Target, mammalian glucosamine 6-phosphate N-acetyltransferase: MKPDEVPLFDPGLLREIDWSQNTATFSPAISPTHPGDGLVLRPLCLADVNRGFFKVLGQLTETGAVSPEQFTKSFEHMRKSGDYYVTVVEDLTVGRIVATATLIVEHKFIHSCAKRGRVEDVVVSDECRGKQLGKLLLSTLTLLSKKLNCYKITLECLPQNVGFYKKFGYTVSEERYMTRRFLKA

Starting design, a 70-residue minibinder: ERLVVIGGLLRRDEAEAIRERLRAAGLPEPRARQYGAAETWYVYLLRREASDEEIERMRRIAERVLRELR

The two are predicted to dock like this:
């Protein structure tokens, strides 16, 4: 088996999501099985470095120059951990990644050794705006976290995006998100 | 050259059931293809092989097949 075809996580986890639990409104209707014309939703794989994965991420924030070797090392670390669910939408007509989002599962001792989900890095290619892919990925990963027995799912967002996430049943927490950067001079 | 995906994230038996149901309905029969080594399937056709009306019918049939098998 070629290493660049290995998925980051078991695609069966996405297939087995009970989409009847989806509360988001889609017009036209789409789902993980049918994300739109010419589109497939699936786990990240190594070959996606050659399908513009970092170009799409670059719309969100700085990625830096990432060699295929750096990507492979990070990918294998995440795969061995088993707690990273980087999910992509590929446009099969052009062979490019057009959207991605990440679910991270955090193991805790509180709540009887519970797990919680955290959503990170939701980005949709500018050329695919208006195809509901951000909603699709968010709903998919929210339901995946539930399937994985997470007791809650969390994220951080800018204040102007709060209204969007409230549509998916997220509520504003009273806790503050605190940061300390270790940037080079 | 342009592709239309009728369904993805499929088991092999689901992909074959969709193709069989579409054939029985007299609709264009999509190709089935496996994601590399992931053992997960999608069914697709070239855009020129079906009308918009046929594609809509094909998707409704695929959804019904999946509800029956899952």
């Amino acid at each position: 088996m070629k290493p660049d075809e290995v998925p980051l996580f078991d695609p069966g986890l996405l297939r087995e999501i009970d989409w009847s639990q989806n509360t988001a409104t889609f017009s036209p209707a789409i789902s993980p099985t049918h994300p739109g014309d010419g589109l497939v939703l699936r786990p990240l794989c190594l070959a996606d470095v050659n399908r513009g994965f970092f170009k799409v991420l670059g719309q969100l924030t700085e990625t830096g120059a990432v060699s295929p070797e750096q990507f492979t090392k990070s990918f294998e670390h995440m795969r061995k951990s088993g707690d990273y669910y980087v999910t992509v939408v590929e446009d099969l007509t052009v062979g490019r990644i057009v959207a991605t989002a990440t679910l991270i599962v955090e193991h805790k001792f509180i709540h009887s050794c519970a797990k919680r989900g955290r959503v990170e890095d939701v980005v949709v290619s500018d050329e695919c705006r208006g195809k509901q892919l951000g909603k699709l990925l968010l709903s998919t990963l929210t339901l995946l976290s539930k399937k994985l027995n997470c007791y809650k799912i969390t994220l951080e967002c800018l204040p102007q995006n709060v209204g969007f996430y409230k549509k998916f049943g997220y509520t504003v927490s009273e806790e503050r998100y605190m940061t300390r950067r270790f940037l080079k001079a | 050259e342009r592709l239309v995906v009728i369904g993805g994230l499929l088991r092999r038996d689901e992909a074959e059931a969709i193709r069989e149901r579409l054939r029985a309905a007299g609709l264009p029969e999509p190709r089935a293809r496996q994601y590399g080594a992931a053992e997960t399937w999608y069914v697709y056709l070239l855009r020129r092989e079906a009308s918009d009306e046929e594609i809509e019918r094909m998707r409704r049939i695929a959804e019904r097949v999946l509800r029956e098998l899952r």

The site comprised the target's Val40–Arg42 strand segment, Leu14 and Arg15 on a helix, and loops near the N-terminus, Thr33 and Leu92. The binder approached it with its first and third strands, adjoining loops and second helix. All structures and binding effects described here were model predictions, plausible estimates rather than measurements. Each trial was compared with the parent sequence, the best design up to that point.

Trial 1 combined Val4 to Phe, Leu9 to Phe and Tyr35 to Trp, and predicted affinity decreased. In the parent sequence, Val4 had grazed the target's Asp37 and Gly38, Leu9 had rested on Leu14 and Pro32, and Tyr35 had lain against Val40 and Arg42. The variant could not be placed reliably. All three side chains grew, so crowding was a possible cause, but no single mutation could be blamed.

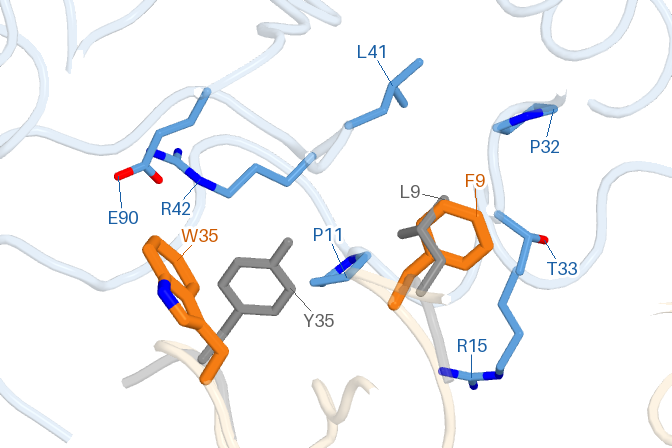
Leu9 to Phe and Tyr35 to Trp near target Pro32 and Arg42, with old side chains gray, new ones orange and target residues blue. Here and below, any dashes link polar atoms that lie close in one sampled model; only those that persist from model to model count as bonds in the text.

In trial 2, Gly8 to Gln sharply lowered computed binding. Gly8, in the first strand, had formed a backbone-to-backbone hydrogen bond with the target's Thr33, whereas the variant had no dependable binding mode. Glycine lacks a side chain and probably allowed a close approach that glutamine obstructed.

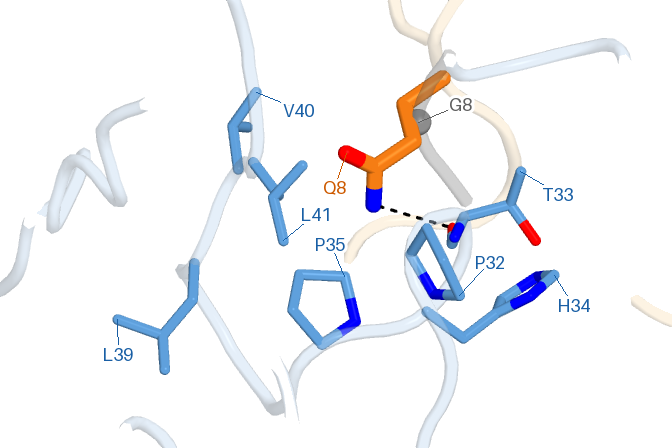
Gly8 to Gln beside target Thr33, His34 and Leu39.

Trial 3 introduced Val5 to Gln, Leu66 to Tyr and Arg70 to Thr, and greatly underperformed in silico. Val5 had contacted the target's Gly38 and Val40, Leu66 had leaned on Thr33 from the second helix, and Arg70 had hydrogen-bonded to the Arg15 backbone. The variant's position was uncertain. A polar amide may have suited the nonpolar Val40 contact poorly, although the other mutations could also have been responsible.

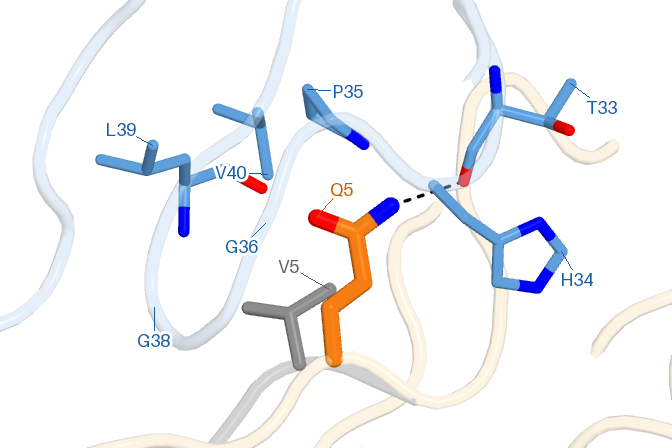
Val5 to Gln near target Gly38 and Val40.

Arg11 to Ile, Tyr42 to Arg and Leu66 to Glu, tested together in trial 4, were far inferior by the score. The original residues had packed against the target's Arg15, the Val40–Leu92 pair and Thr33, respectively. No trustworthy complex emerged. Two packing residues had become charged, which plausibly made their burial more costly.

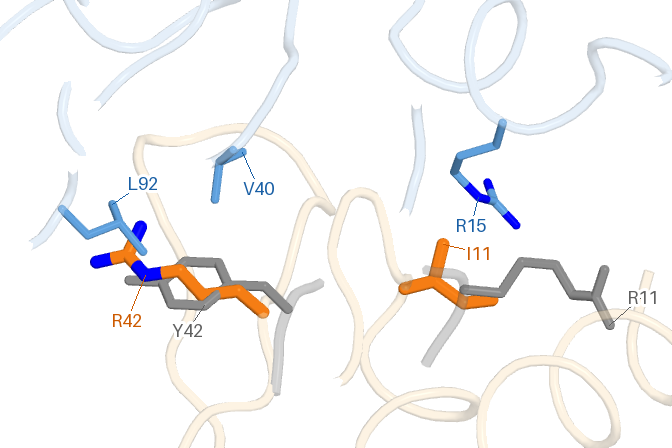
Tyr42 to Arg and Arg11 to Ile with target Val40, Leu92 and Arg15.

Trial 5 changed Gly7 to Ala, and predicted affinity increased. This first-strand position only brushed the target's Thr33 before and after, so the contacts did not explain the gain. Alanine restricts the backbone more than glycine does and may have steadied the strand. The variant became the parent sequence.

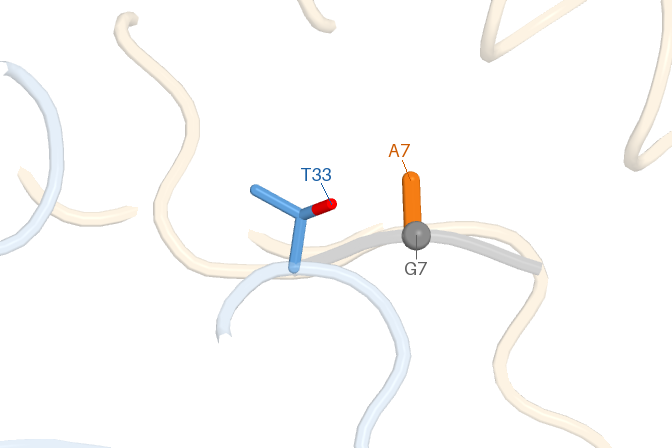
Gly7 to Ala next to target Thr33.

Leu9 to Tyr, in trial 6, was expected to hurt binding severely. Leu9 had nestled among the target's Leu14, Arg15 and Pro32, and the model could not settle on a placement with tyrosine there. Together with trial 1, which included phenylalanine at this position, the result suggested a space better matched to leucine than to a rigid aromatic ring.

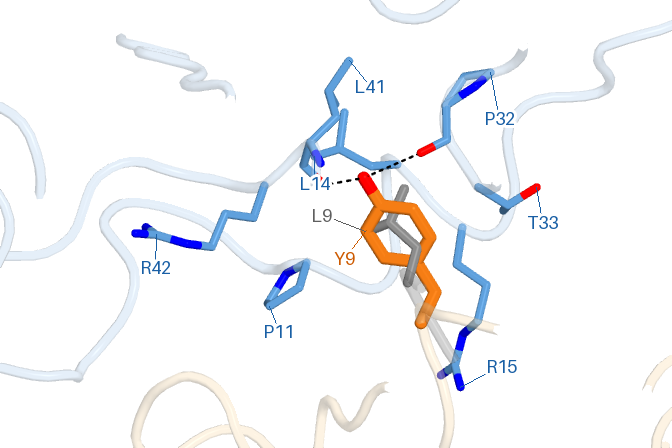
Leu9 to Tyr among target Leu14, Arg15 and Pro32.

With Arg2 to Tyr in trial 7, computed binding went down. In this parent sequence, Arg2 had formed a salt bridge with the target's Asp37, while the uncharged tyrosine found no lasting partner. The binder's Val5 gained a backbone hydrogen bond to His34 but left Val40, Leu3 lost its backbone bond to Thr93, and Arg59 stopped packing against His34. Removing the charge appeared to unsettle this edge of the interface.

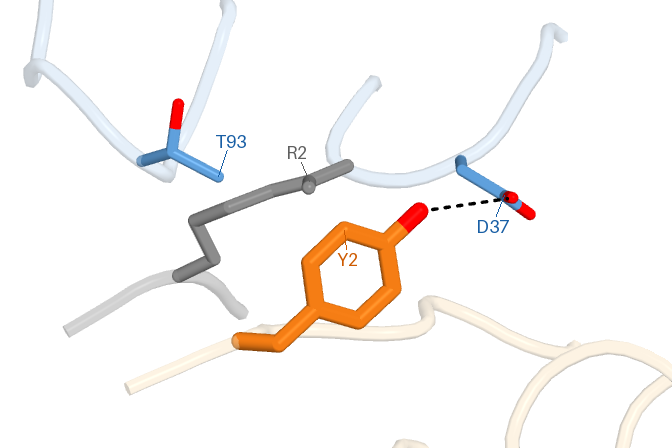
Arg2 to Tyr near target Asp37 and Thr93.

Trial 8 combined Leu3 to Ile, Gly36 to Arg and Ala37 to Pro, and outperformed the parent sequence in silico by a wide margin. Ile3 kept the contact with the target's Leu92 and the backbone hydrogen bond to Thr93, although it no longer packed against Thr93. Gly36 had scarcely reached the target's Glu5, whereas Arg36 hydrogen-bonded to it through the backbone, and the binder's Tyr35 now packed against Glu5 too. Pro37 retained alanine's contact with Val6 but not that with Met1.

Replacing glycine and adding proline may have stiffened the loop in a shape that fitted the target's N-terminal segment, though the individual contributions were not separated. All three mutations were carried forward.

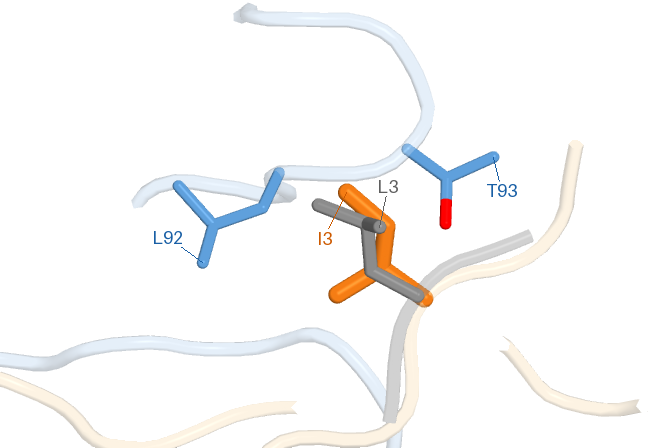
Leu3 to Ile against target Leu92 and Thr93.

In trial 9, Tyr42 to Val, Arg60 to Glu and Glu63 to Arg caused a large decrease in predicted affinity. Tyr42, on the third strand, had spanned the target's Val40 and Leu92, but valine reached only Val40. The two helix positions had no steady target contact before, and afterwards Arg63 merely skimmed His34. The binder's Tyr35 picked up Leu92, and both it and Arg36 lost their contacts with Glu5. The smaller residue at position 42 may have drawn Tyr35 over and disturbed the loop, but the charge swaps could not be excluded.

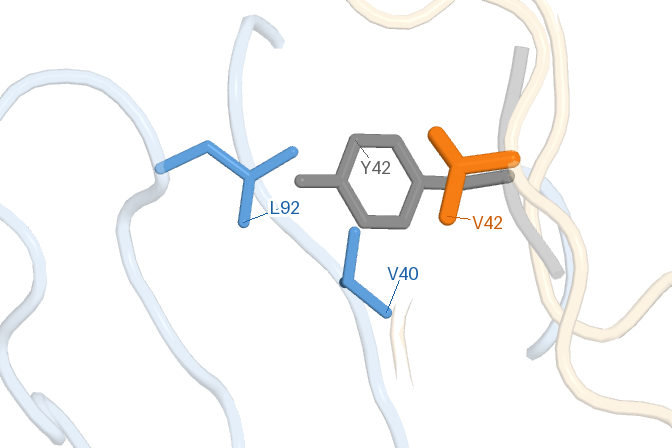
Tyr42 to Val facing target Val40 and Leu92.

Trial 10 applied Gly8 to Gln to the current parent sequence, and the variant was far inferior by the score. Gly8 had still been bonded to the backbone of the target's Thr33, and glutamine again left the binding mode unresolved. The mutations acquired since trial 2 apparently had not made room for it.

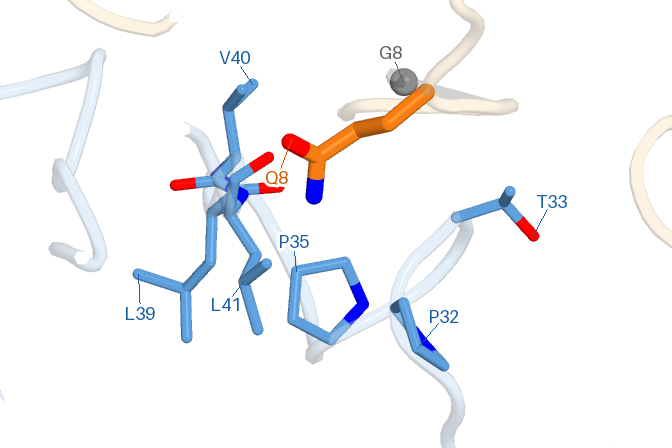
Gly8 to Gln, with the variant overlaid on the earlier design's pose, near target Thr33 and Leu39.

Glu39 to Asp, in trial 11, left computed binding essentially unchanged. Both loop residues made a backbone hydrogen bond to the target's Arg15. That bond did not depend on side-chain length and the charge was conserved, which probably explained the tolerance. The parent sequence kept Glu39.

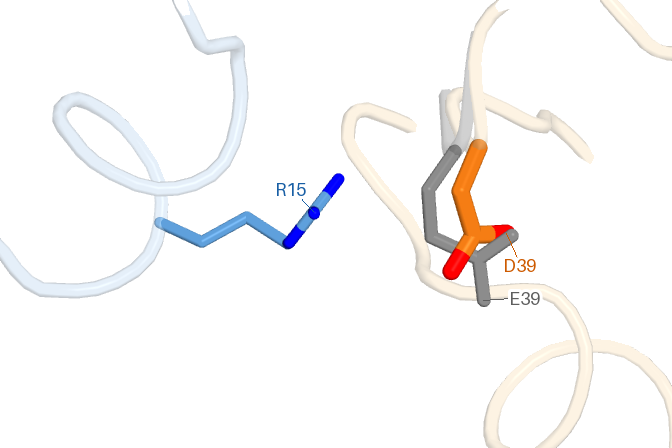
Glu39 to Asp beside target Arg15.

Trial 12 joined Gly8 to Gln, Glu39 to Asp and Glu63 to Arg, a set expected to hurt binding substantially. The binder shifted, and position 8 exchanged its bond with the target's Thr33 for one to the Leu39 backbone. Asp39 kept its backbone bond and added a salt bridge with Arg15 and packing against Pro11 and Arg15, while position 63 remained without a partner. The binder's Leu10 gained Arg15, and Tyr35 gained packing against Glu90 and Leu92. However, Ile3 lost its bond to Thr93, Val5 left Val40, and Leu9 left Leu14. Given trials 2 and 10, Gln8 was the likeliest cause, and the new contacts did not appear to compensate for the displaced first strand.

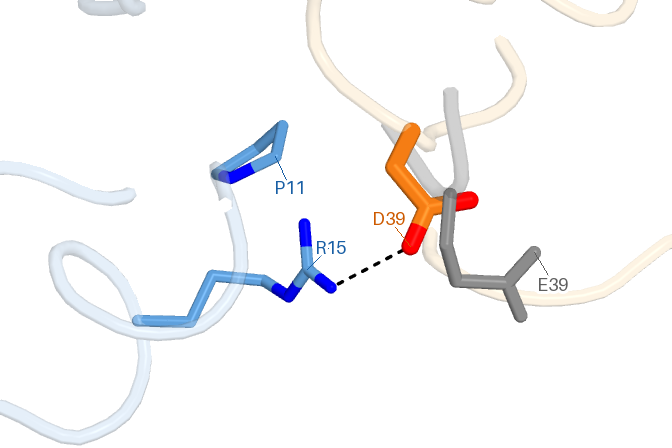
Glu39 to Asp with target Pro11 and Arg15.

Predicted affinity fell steeply in trial 13, which comprised Ile3 to Val, Leu10 to Ile and Arg70 to His. Ile3 had engaged the target's Leu92 and Thr93, Leu10 had lightly touched Arg15, and Arg70 had packed against Arg15 despite their like charges. The variant could not be positioned with confidence. Valine may have been too short to cover Leu92, but the contacts did not account for so large a loss.

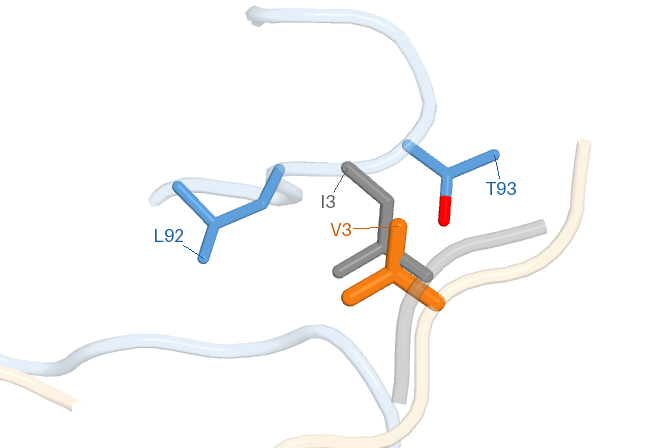
Ile3 to Val near target Leu92 and Thr93.

Trial 14, with Arg36 to Gly, Pro37 to Gly and Glu39 to Asp, underperformed heavily in silico. Gly36 lost arginine's hydrogen bonds to the target's Glu5, while Gly37 bonded to the Glu5 backbone in place of proline's packing against Val6. Asp39 kept the bond to Arg15. The binder's Tyr35 gained a bond to the Leu41 backbone but lost its Glu5 contact and its bond to Arg42, and Ile3 lost its bond to Thr93. Because Asp39 alone had been neutral, the two glycines were the probable cause, perhaps by making the loop too flexible.

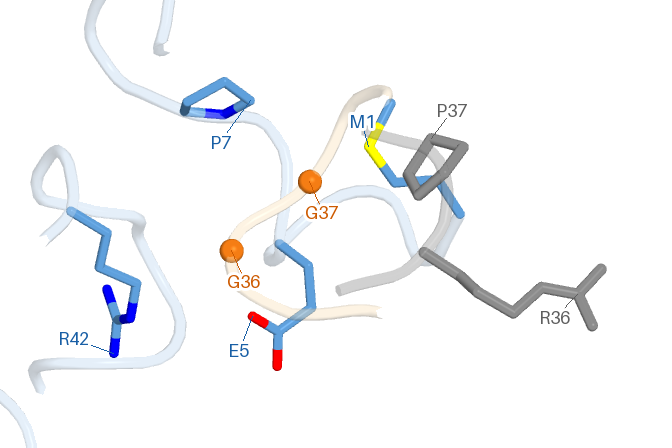
Arg36 to Gly and Pro37 to Gly, with the old binder overlaid on the new pose, near target Glu5, Pro7 and Arg42.

In trial 15, Arg2 to Thr, Gly8 to Tyr and Leu9 to Tyr sent computed binding far down. Arg2 had by then only grazed the target's Thr93, whereas Gly8 had bonded to Thr33 and Leu9 had contacted Leu14, Arg15, Pro32 and Thr33. No reliable complex was obtained. Tyr9 had already been damaging alone, and a ring at position 8 probably added to the crowding.

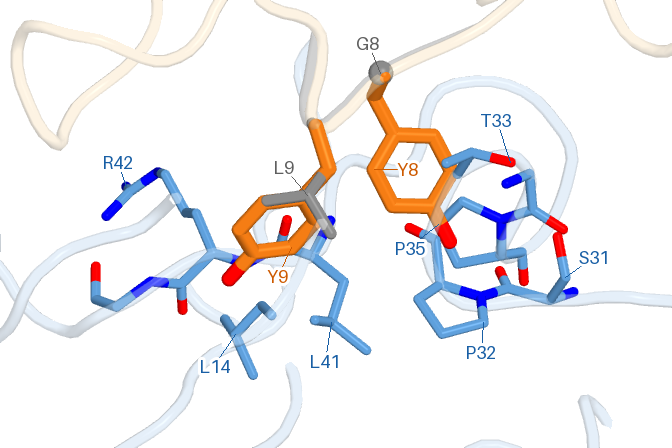
Leu9 to Tyr and Gly8 to Tyr, with the variant overlaid on the earlier design's pose, near target Leu14, Pro32 and Thr33.

The best design overall came from trial 8 and carried Leu3 to Ile, Gly7 to Ala, Gly36 to Arg and Ala37 to Pro. Its predicted affinity was far above that of the starting design, and its interface was modelled with confidence.

Final sequence: ERIVVIAGLLRRDEAEAIRERLRAAGLPEPRARQYRPAETWYVYLLRREASDEEIERMRRIAERVLRELR

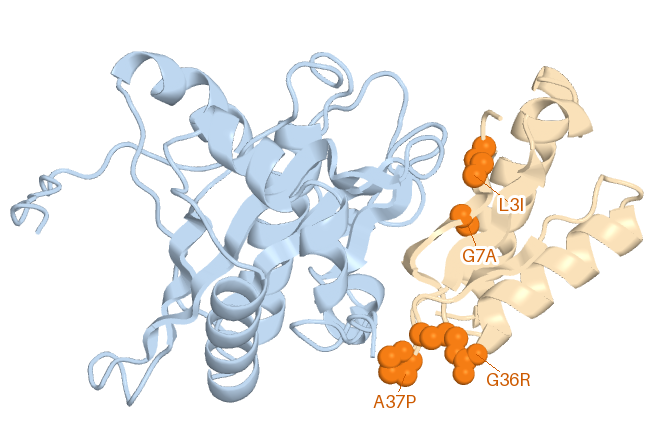
The final complex, with the target pale blue, the binder pale orange and side chains that differ from the start as orange spheres.

Overall, the predictions favored a closely fitting first strand in the binder. The clearest preferences were for glycine at position 8, bonded to the target's Thr33, and for Leu9 against Leu14 and Pro32. Alanine was preferred to glycine at position 7, and arginine to tyrosine at position 2. The favored design also placed nonpolar Ile3 and Val5 and aromatic Tyr42 over the target's Val40–Leu92 patch, and held Glu5 and Val6 with a loop containing Arg36 and Pro37. Its Tyr35 hydrogen-bonded to the target's Arg42 and Glu90, Arg59 paired with Asp37, and Leu66 rested on Thr33, though none of these residues was tested singly. Position 39 accepted either acidic residue.

The predictions disfavored a bulky side chain at position 8 and an aromatic ring at position 9. On the weaker evidence of combined mutations, they also argued against polar or smaller replacements over the Val40–Leu92 patch and against paired glycines at positions 36 and 37.